A nanobody against a LuxR family transcriptional regulator

The surface that the nanobody covered on this LuxR family regulator, from the Terrabacteria group, comprised a short loop, neighbouring strands and two helical patches. CDR2 lay against the loop and one helical patch, CDR3 reached across the strands to the other, and CDR1 met the loop and an adjoining strand. All structures and binding effects described here were computed, and none was measured.

Target sequence: MKSQMSRINKEHRAELQQAYKELKKRAAVYQIRNTMNGKLFIDSTLNLKTLNGEKFMLNMGTHNNRSLQQEWKEFGEDAFVFEVLEELKKPENEYVDIKDELKKLKDKWLGQVQPYGEKGYN

Starting nanobody: QVQLVESGGGLVQAGGSLRLSCGASGTTFSIDAMGWYRQASGKQRELVASINSKGKTAYADSVKGRFTISRDNAKNTVYLQMNSLKPEDTAVYYCKAVLNPSPLTDAYWGQGTQVTVSS

Predicted structure:
Amino acid sequence: MKSQMSRINKEHRAELQQAYKELKKRAAVYQIRNTMNGKLFIDSTLNLKTLNGEKFMLNMGTHNNRSLQQEWKEFGEDAFVFEVLEELKKPENEYVDIKDELKKLKDKWLGQVQPYGEKGYN
Amino acid sequence: QVQLVESGGGLVQAGGSLRLSCGASGTTFSIDAMGWYRQASGKQRELVASINSKGKTAYADSVKGRFTISRDNAKNTVYLQMNSLKPEDTAVYYCKAVLNPSPLTDAYWGQGTQVTVSS
Repeated sequence: MKSQMSRINKEHRAELQQAYKELKKRAAVYQIRNTMNGKLFIDSTLNLKTLNGEKFMLNMGTHNNRSLQQEWKEFGEDAFVFEVLEELKKPENEYVDIKDELKKLKDKWLGQVQPYGEKGYN
Repeated sequence: QVQLVESGGGLVQAGGSLRLSCGASGTTFSIDAMGWYRQASGKQRELVASINSKGKTAYADSVKGRFTISRDNAKNTVYLQMNSLKPEDTAVYYCKAVLNPSPLTDAYWGQGTQVTVSS
């Protein structure tokens, strides 16, 4: 009785943890667009909630992209829009390499948009 | 066939004023930003002023307090009021429009209008 109830409780917790993990994991390719000049920065994330942290880093002056950081300071945060370009589809099975698929998706968008030089910050 | 038509350039004495206009036509896409750039002889093109669809403005340091950019979204037209003009403001002024046919952006330029400020 006690052993079977413990096993059922463990399976229920695992199901909740998995559902919670999937609910929170929205892998995507996104862009940051400067609405004053049209320049674009394209990146990817395993979790769209990290964009809040990225915005905070830009406001603090600690972002790794020097040209984006410079223009963020010059134009101010309200000049910029974060936009999801494409969310990665949920994997068909647990063997899908999500990081590799996200890299391929980012490379597709970089090739199409070419956010270099005068067109962007990449 | 997006077209930008500038007007309002010309010859003016130092201390005078000019008002530039630029209308955008030939598109159904929203316009993110419109703005003015200038290129003096022998120099690179530089931003003068920009305004986005929400009315946020940006100015080059050299024109702050003297130039005012404004926008009529219904007419897809941008204006540059240039006061207290100096000979250093002499340049060809180009209108730029940034269209957002999401997710991409496209930029279009006018042919330019000459502003000459005599001392």

Residues were numbered sequentially along each chain, without an antibody numbering scheme.

The first design combined S50D, N100D and P103L. The binder's Ser50 had hydrogen-bonded to the backbone of target Met36, and its Asn100 had grazed target Arg33 and Glu83. Its Pro103 had rested on target Leu85 and Trp109, with a backbone hydrogen bond to Gln31. Predicted affinity fell sharply. No reliable binding geometry emerged, so the cause could not be assigned to any one edit.

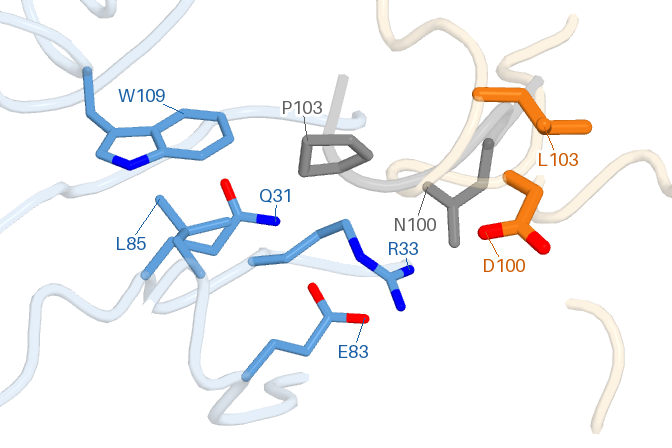
P103L and N100D overlaid on the earlier pose near target Gln31, Arg33, Glu83, Leu85 and Trp109, with old side chains gray, new ones orange and target residues blue. Throughout, dashed lines are the polar contacts of just the one model drawn; the text goes by what most predictions agree on, which may be fewer bonds.

D32S, A33G and L104F came next. The binder's Asp32 had formed a salt bridge with target Arg33, while its Ala33 and Leu104 had touched target Met36 and Val113, respectively. This design underperformed the starting nanobody in silico. Phe104 reached target Gln112 as well as Val113, but Ser32 and Gly33 made only glancing contacts, and the Ser50 hydrogen bond disappeared. The losses around CDR1 may have outweighed any gain in CDR3.

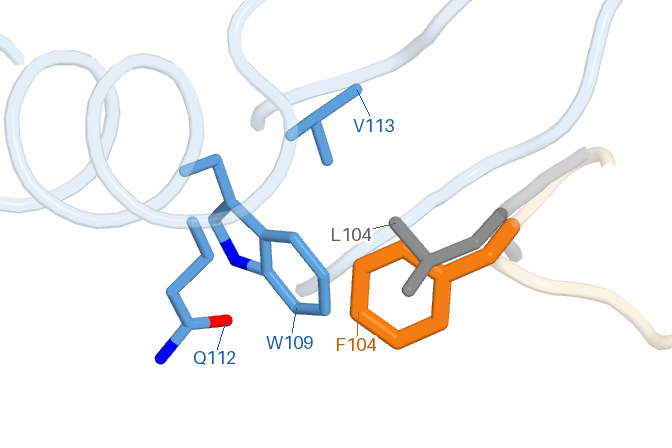
L104F beside target Trp109, Gln112 and Val113.

N52F altered a CDR2 asparagine that had hydrogen-bonded to target Thr35 and nestled against Thr35 and Met36. The modelled interaction got much weaker. The complex could not be placed with confidence, perhaps because a rigid aromatic ring was too bulky so close to the target loop.

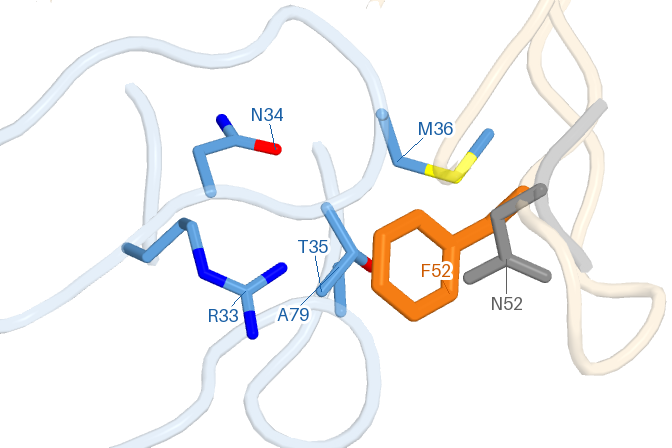
N52F overlaid on the earlier pose near target Arg33, Asn34, Thr35, Met36 and Ala79.

N52G removed the same side chain from its place against target Thr35 and Met36. Predicted affinity decreased steeply, and again no dependable pose was found. Glycine probably left too little to fill the space, and may also have loosened CDR2.

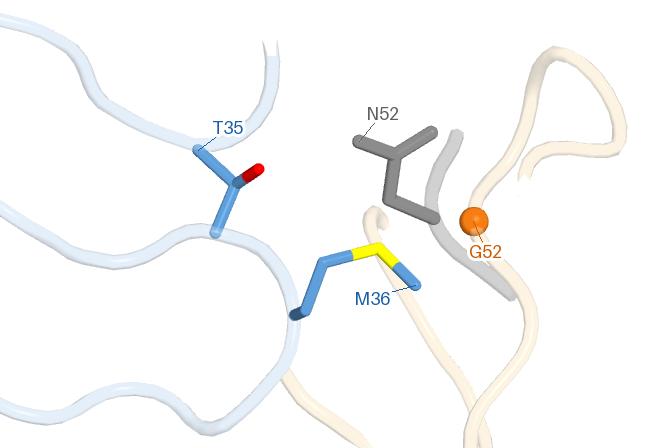
N52G beside target Thr35 and Met36.

S102F changed a CDR3 serine that had made no consistent contact with the target. Predicted affinity rose, and this design became the running best. Phe102 lay across target Glu83 and Leu85, while the binder's Pro103 gave up its contact with Leu85. The binder also gained hydrogen bonds from Asn100 to target Arg33 and from the Thr105 backbone to target Lys119. The ring probably buried exposed strand surface and helped seat the rest of CDR3.

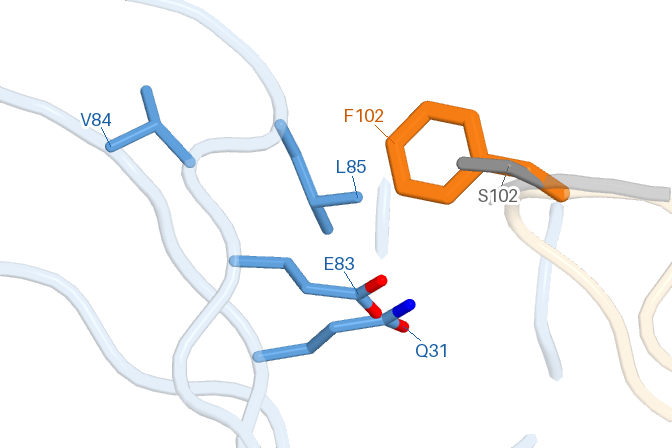
S102F beside target Gln31, Glu83, Val84 and Leu85.

F102T then replaced the ring lying on target Glu83 and Leu85. The design scored below the running best in silico. Thr102 found no lasting partner, the Asn100 hydrogen bond vanished, and binder Thr105 lost packing against target Arg33 and Gly38. A new hydrogen bond from binder Lys96 to the backbone of target Asn37 did not compensate. Threonine, like serine, seemed too short to reach the strand.

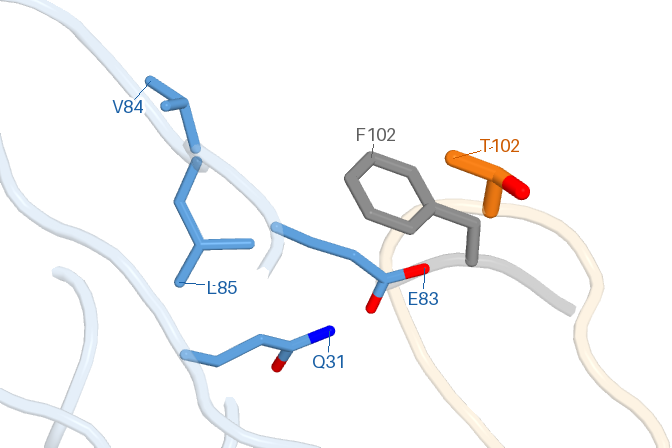
F102T beside target Gln31, Glu83, Val84 and Leu85.

Another design brought together S50R, K56V and P103G. The binder's Ser50 had bonded to the backbone of target Met36, and its Pro103 had engaged target Gln31 and Trp109. Its Lys56 had lain along target Met36, Asp78 and Ala79, with a salt bridge to Asp78 and a hydrogen bond to the Phe75 backbone. Predicted affinity dropped far below that of the running best. With no trustworthy pose to inspect, crowding by arginine, loss of the lysine's charge and a more flexible CDR3 all remained possible causes.

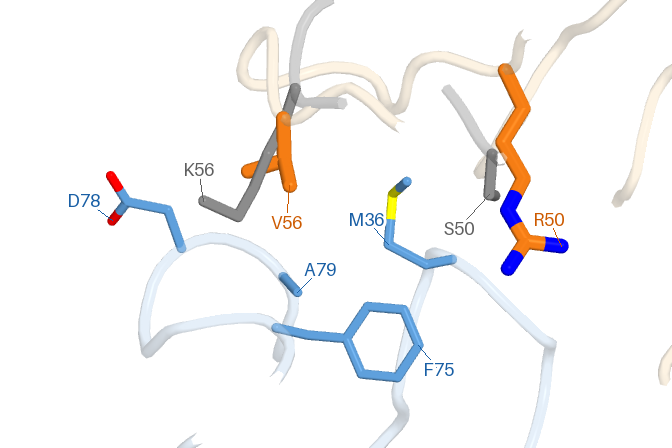
K56V and S50R beside target Met36, Phe75, Asp78 and Ala79.

D32E and A58K were made together. The binder's Asp32 had paired with target Arg33 and touched Thr35, and its Ala58 had rested on target Phe75. The modelled interaction got stronger, and both edits entered the running best. Glu32 kept the salt bridge and added packing against Arg33. Lys58 stretched along target Glu74 and Phe75 and hydrogen-bonded to the Glu74 backbone, although binder Thr105 lost its bond to target Lys119. Lysine plausibly suited this acidic helix, but the edits were not tested separately.

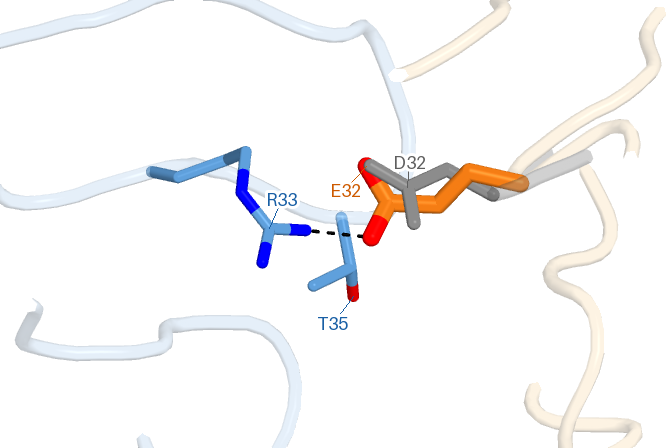
D32E beside target Arg33 and Thr35.

The next design carried E32D, I51V and L104Y. The binder's Glu32 had contacted target Arg33 and Thr35, its Ile51 had skimmed target Met36, and its Leu104 had leaned on target Val113. It outperformed the running best in silico and took its place. The restored Asp32 held the salt bridge, and Val51 remained peripheral. Tyr104 covered target Gln112 and Val113 and hydrogen-bonded to Gln112. Binder Lys58 traded its backbone bond for a salt bridge with target Glu74, and the Thr105 bond to target Lys119 returned, while the Ser50 hydrogen bond was lost. Tyrosine's ring and hydroxyl offered a plausible explanation, though no design isolated that edit.

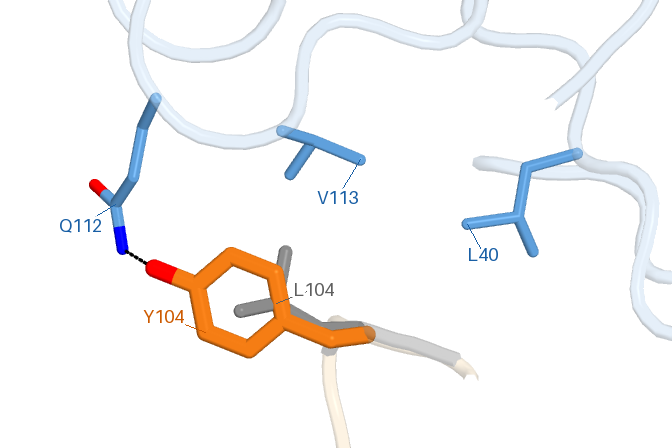
L104Y beside target Leu40, Gln112 and Val113.

S50T added a methyl group to a binder serine that by then only brushed target Met36. Predicted affinity was essentially unchanged, and the running best kept serine. Thr50 touched Met36 and hydrogen-bonded to its backbone, so the position apparently tolerated a small hydroxyl residue without gaining much from that bond.

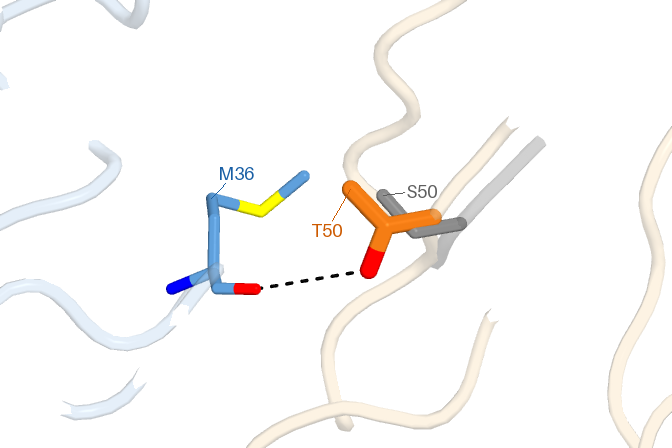
S50T beside target Met36.

D32W exchanged the binder aspartate that paired with target Arg33 and touched Thr35 for a large aromatic residue. The modelled interaction got weaker. Trp32 made no persistent contact, the salt bridge from binder Lys58 to target Glu74 was lost, and CDR3 lost some packing against target Gln112 and Val113. Bulk apparently could not replace charge pairing.

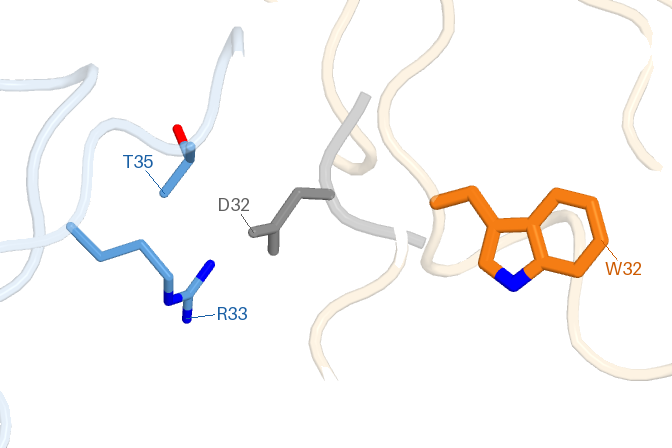
D32W beside target Arg33 and Thr35.

D32T put a small, neutral residue in place of that same partner of target Arg33 and Thr35. Predicted affinity decreased. Thr32 made only faint contact with either, and binder Thr105 lost its bond to target Lys119, although the Ser50 hydrogen bond reappeared. Since small and large replacements had both fallen short, the missing negative charge was the likeliest cause.

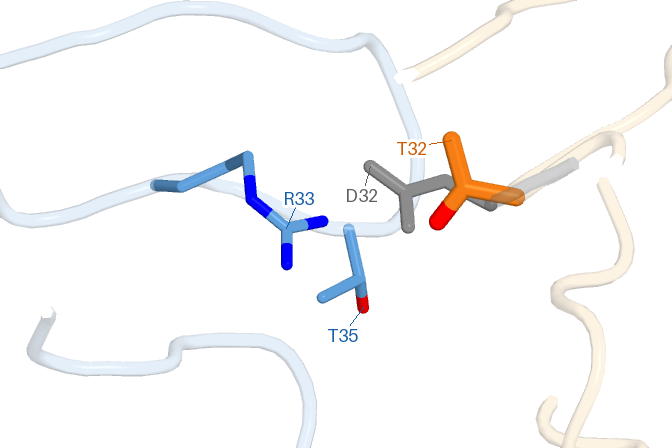
D32T beside target Arg33 and Thr35.

T105V swapped a hydroxyl for a methyl group in CDR3. The binder's Thr105 had sat against target Arg33, Gly38 and Leu40, hydrogen-bonding to the Gly38 backbone and, through its own backbone, to Lys119. The design scored far below the running best in silico. Val105 kept the packing but lost these hydrogen bonds, and binder Tyr104 disengaged from target Gln112. Because valine has nearly the same shape as threonine, the result suggested that the hydroxyl anchored this stretch of CDR3.

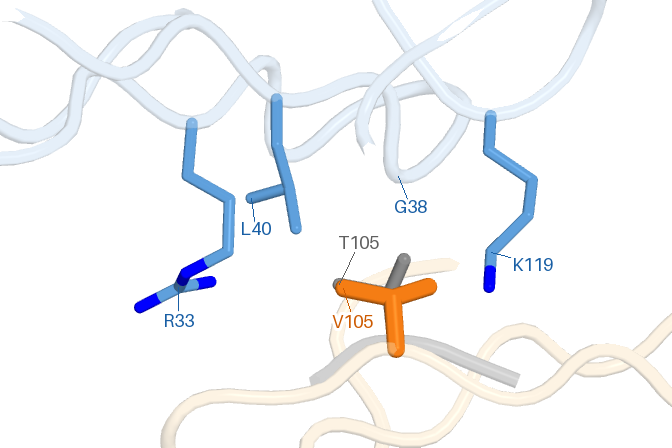
T105V beside target Arg33, Gly38, Leu40 and Lys119.

S50Y, N52Y and F102H were introduced as a set. The binder's Ser50 had lightly touched target Met36, its Asn52 had engaged target Thr35 and Met36, and its Phe102 had covered target Glu83 and Leu85. Predicted affinity fell by a wide margin, and no convincing complex was obtained. Crowding at the target loop would have fitted the N52F result, but the other edits could also have contributed.

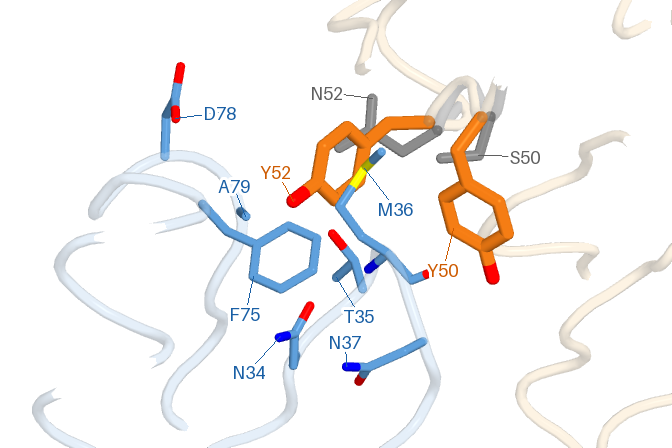
N52Y and S50Y overlaid on the earlier pose near the target's Asn34–Asn37 loop, Phe75, Asp78 and Ala79.

N52L replaced the binder asparagine that hydrogen-bonded to target Thr35 and touched Met36. The design scored about level with the running best in silico and was not carried forward. Leu52 fitted against both residues without a hydrogen bond, while binder Lys56 lost contact with target Ala79. Set beside glycine and phenylalanine, leucine suggested that size mattered more here than polarity.

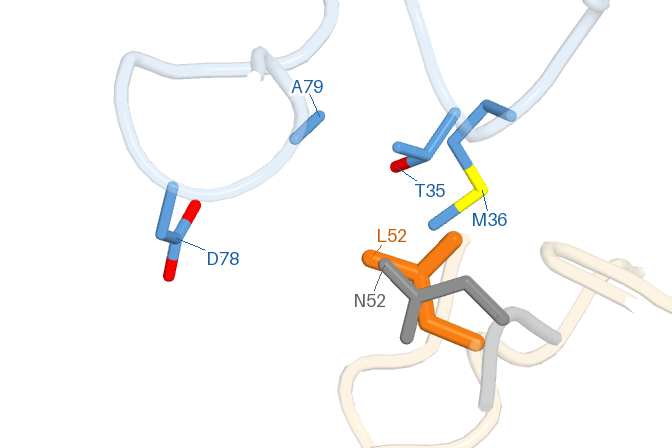
N52L beside target Thr35, Met36, Asp78 and Ala79.

The best design overall therefore carried I51V, A58K, S102F and L104Y, with position 32 back at aspartate. Its interface was modelled with confidence, and its predicted affinity was far above that of the starting nanobody.

Final nanobody: QVQLVESGGGLVQAGGSLRLSCGASGTTFSIDAMGWYRQASGKQRELVASVNSKGKTKYADSVKGRFTISRDNAKNTVYLQMNSLKPEDTAVYYCKAVLNPFPYTDAYWGQGTQVTVSS

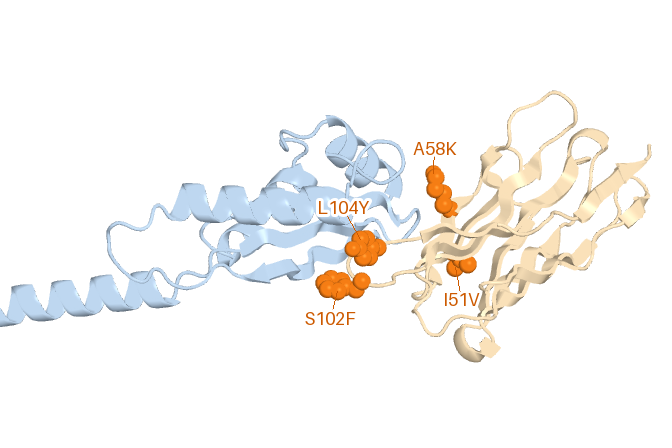
The final complex, with the target pale blue, the binder pale orange and side chains that differ from the start shown as orange spheres.

Taken together, the predictions favored an acidic residue at binder position 32 facing target Arg33, a medium-sized asparagine or leucine at 52 against the target loop, phenylalanine at 102 over target Glu83 and Leu85, and threonine at 105 bonding to the backbone of target Gly38. Support was less direct for lysines at binder positions 56 and 58 opposite target Asp78 and Glu74, proline at 103 against target Trp109, and tyrosine at 104 beside target Gln112, since these were changed only in combination. Serine and threonine served equally at 50. The predictions argued against neutralizing position 32, placing glycine or an aromatic ring at 52, shrinking 102, or removing the hydroxyl at 105.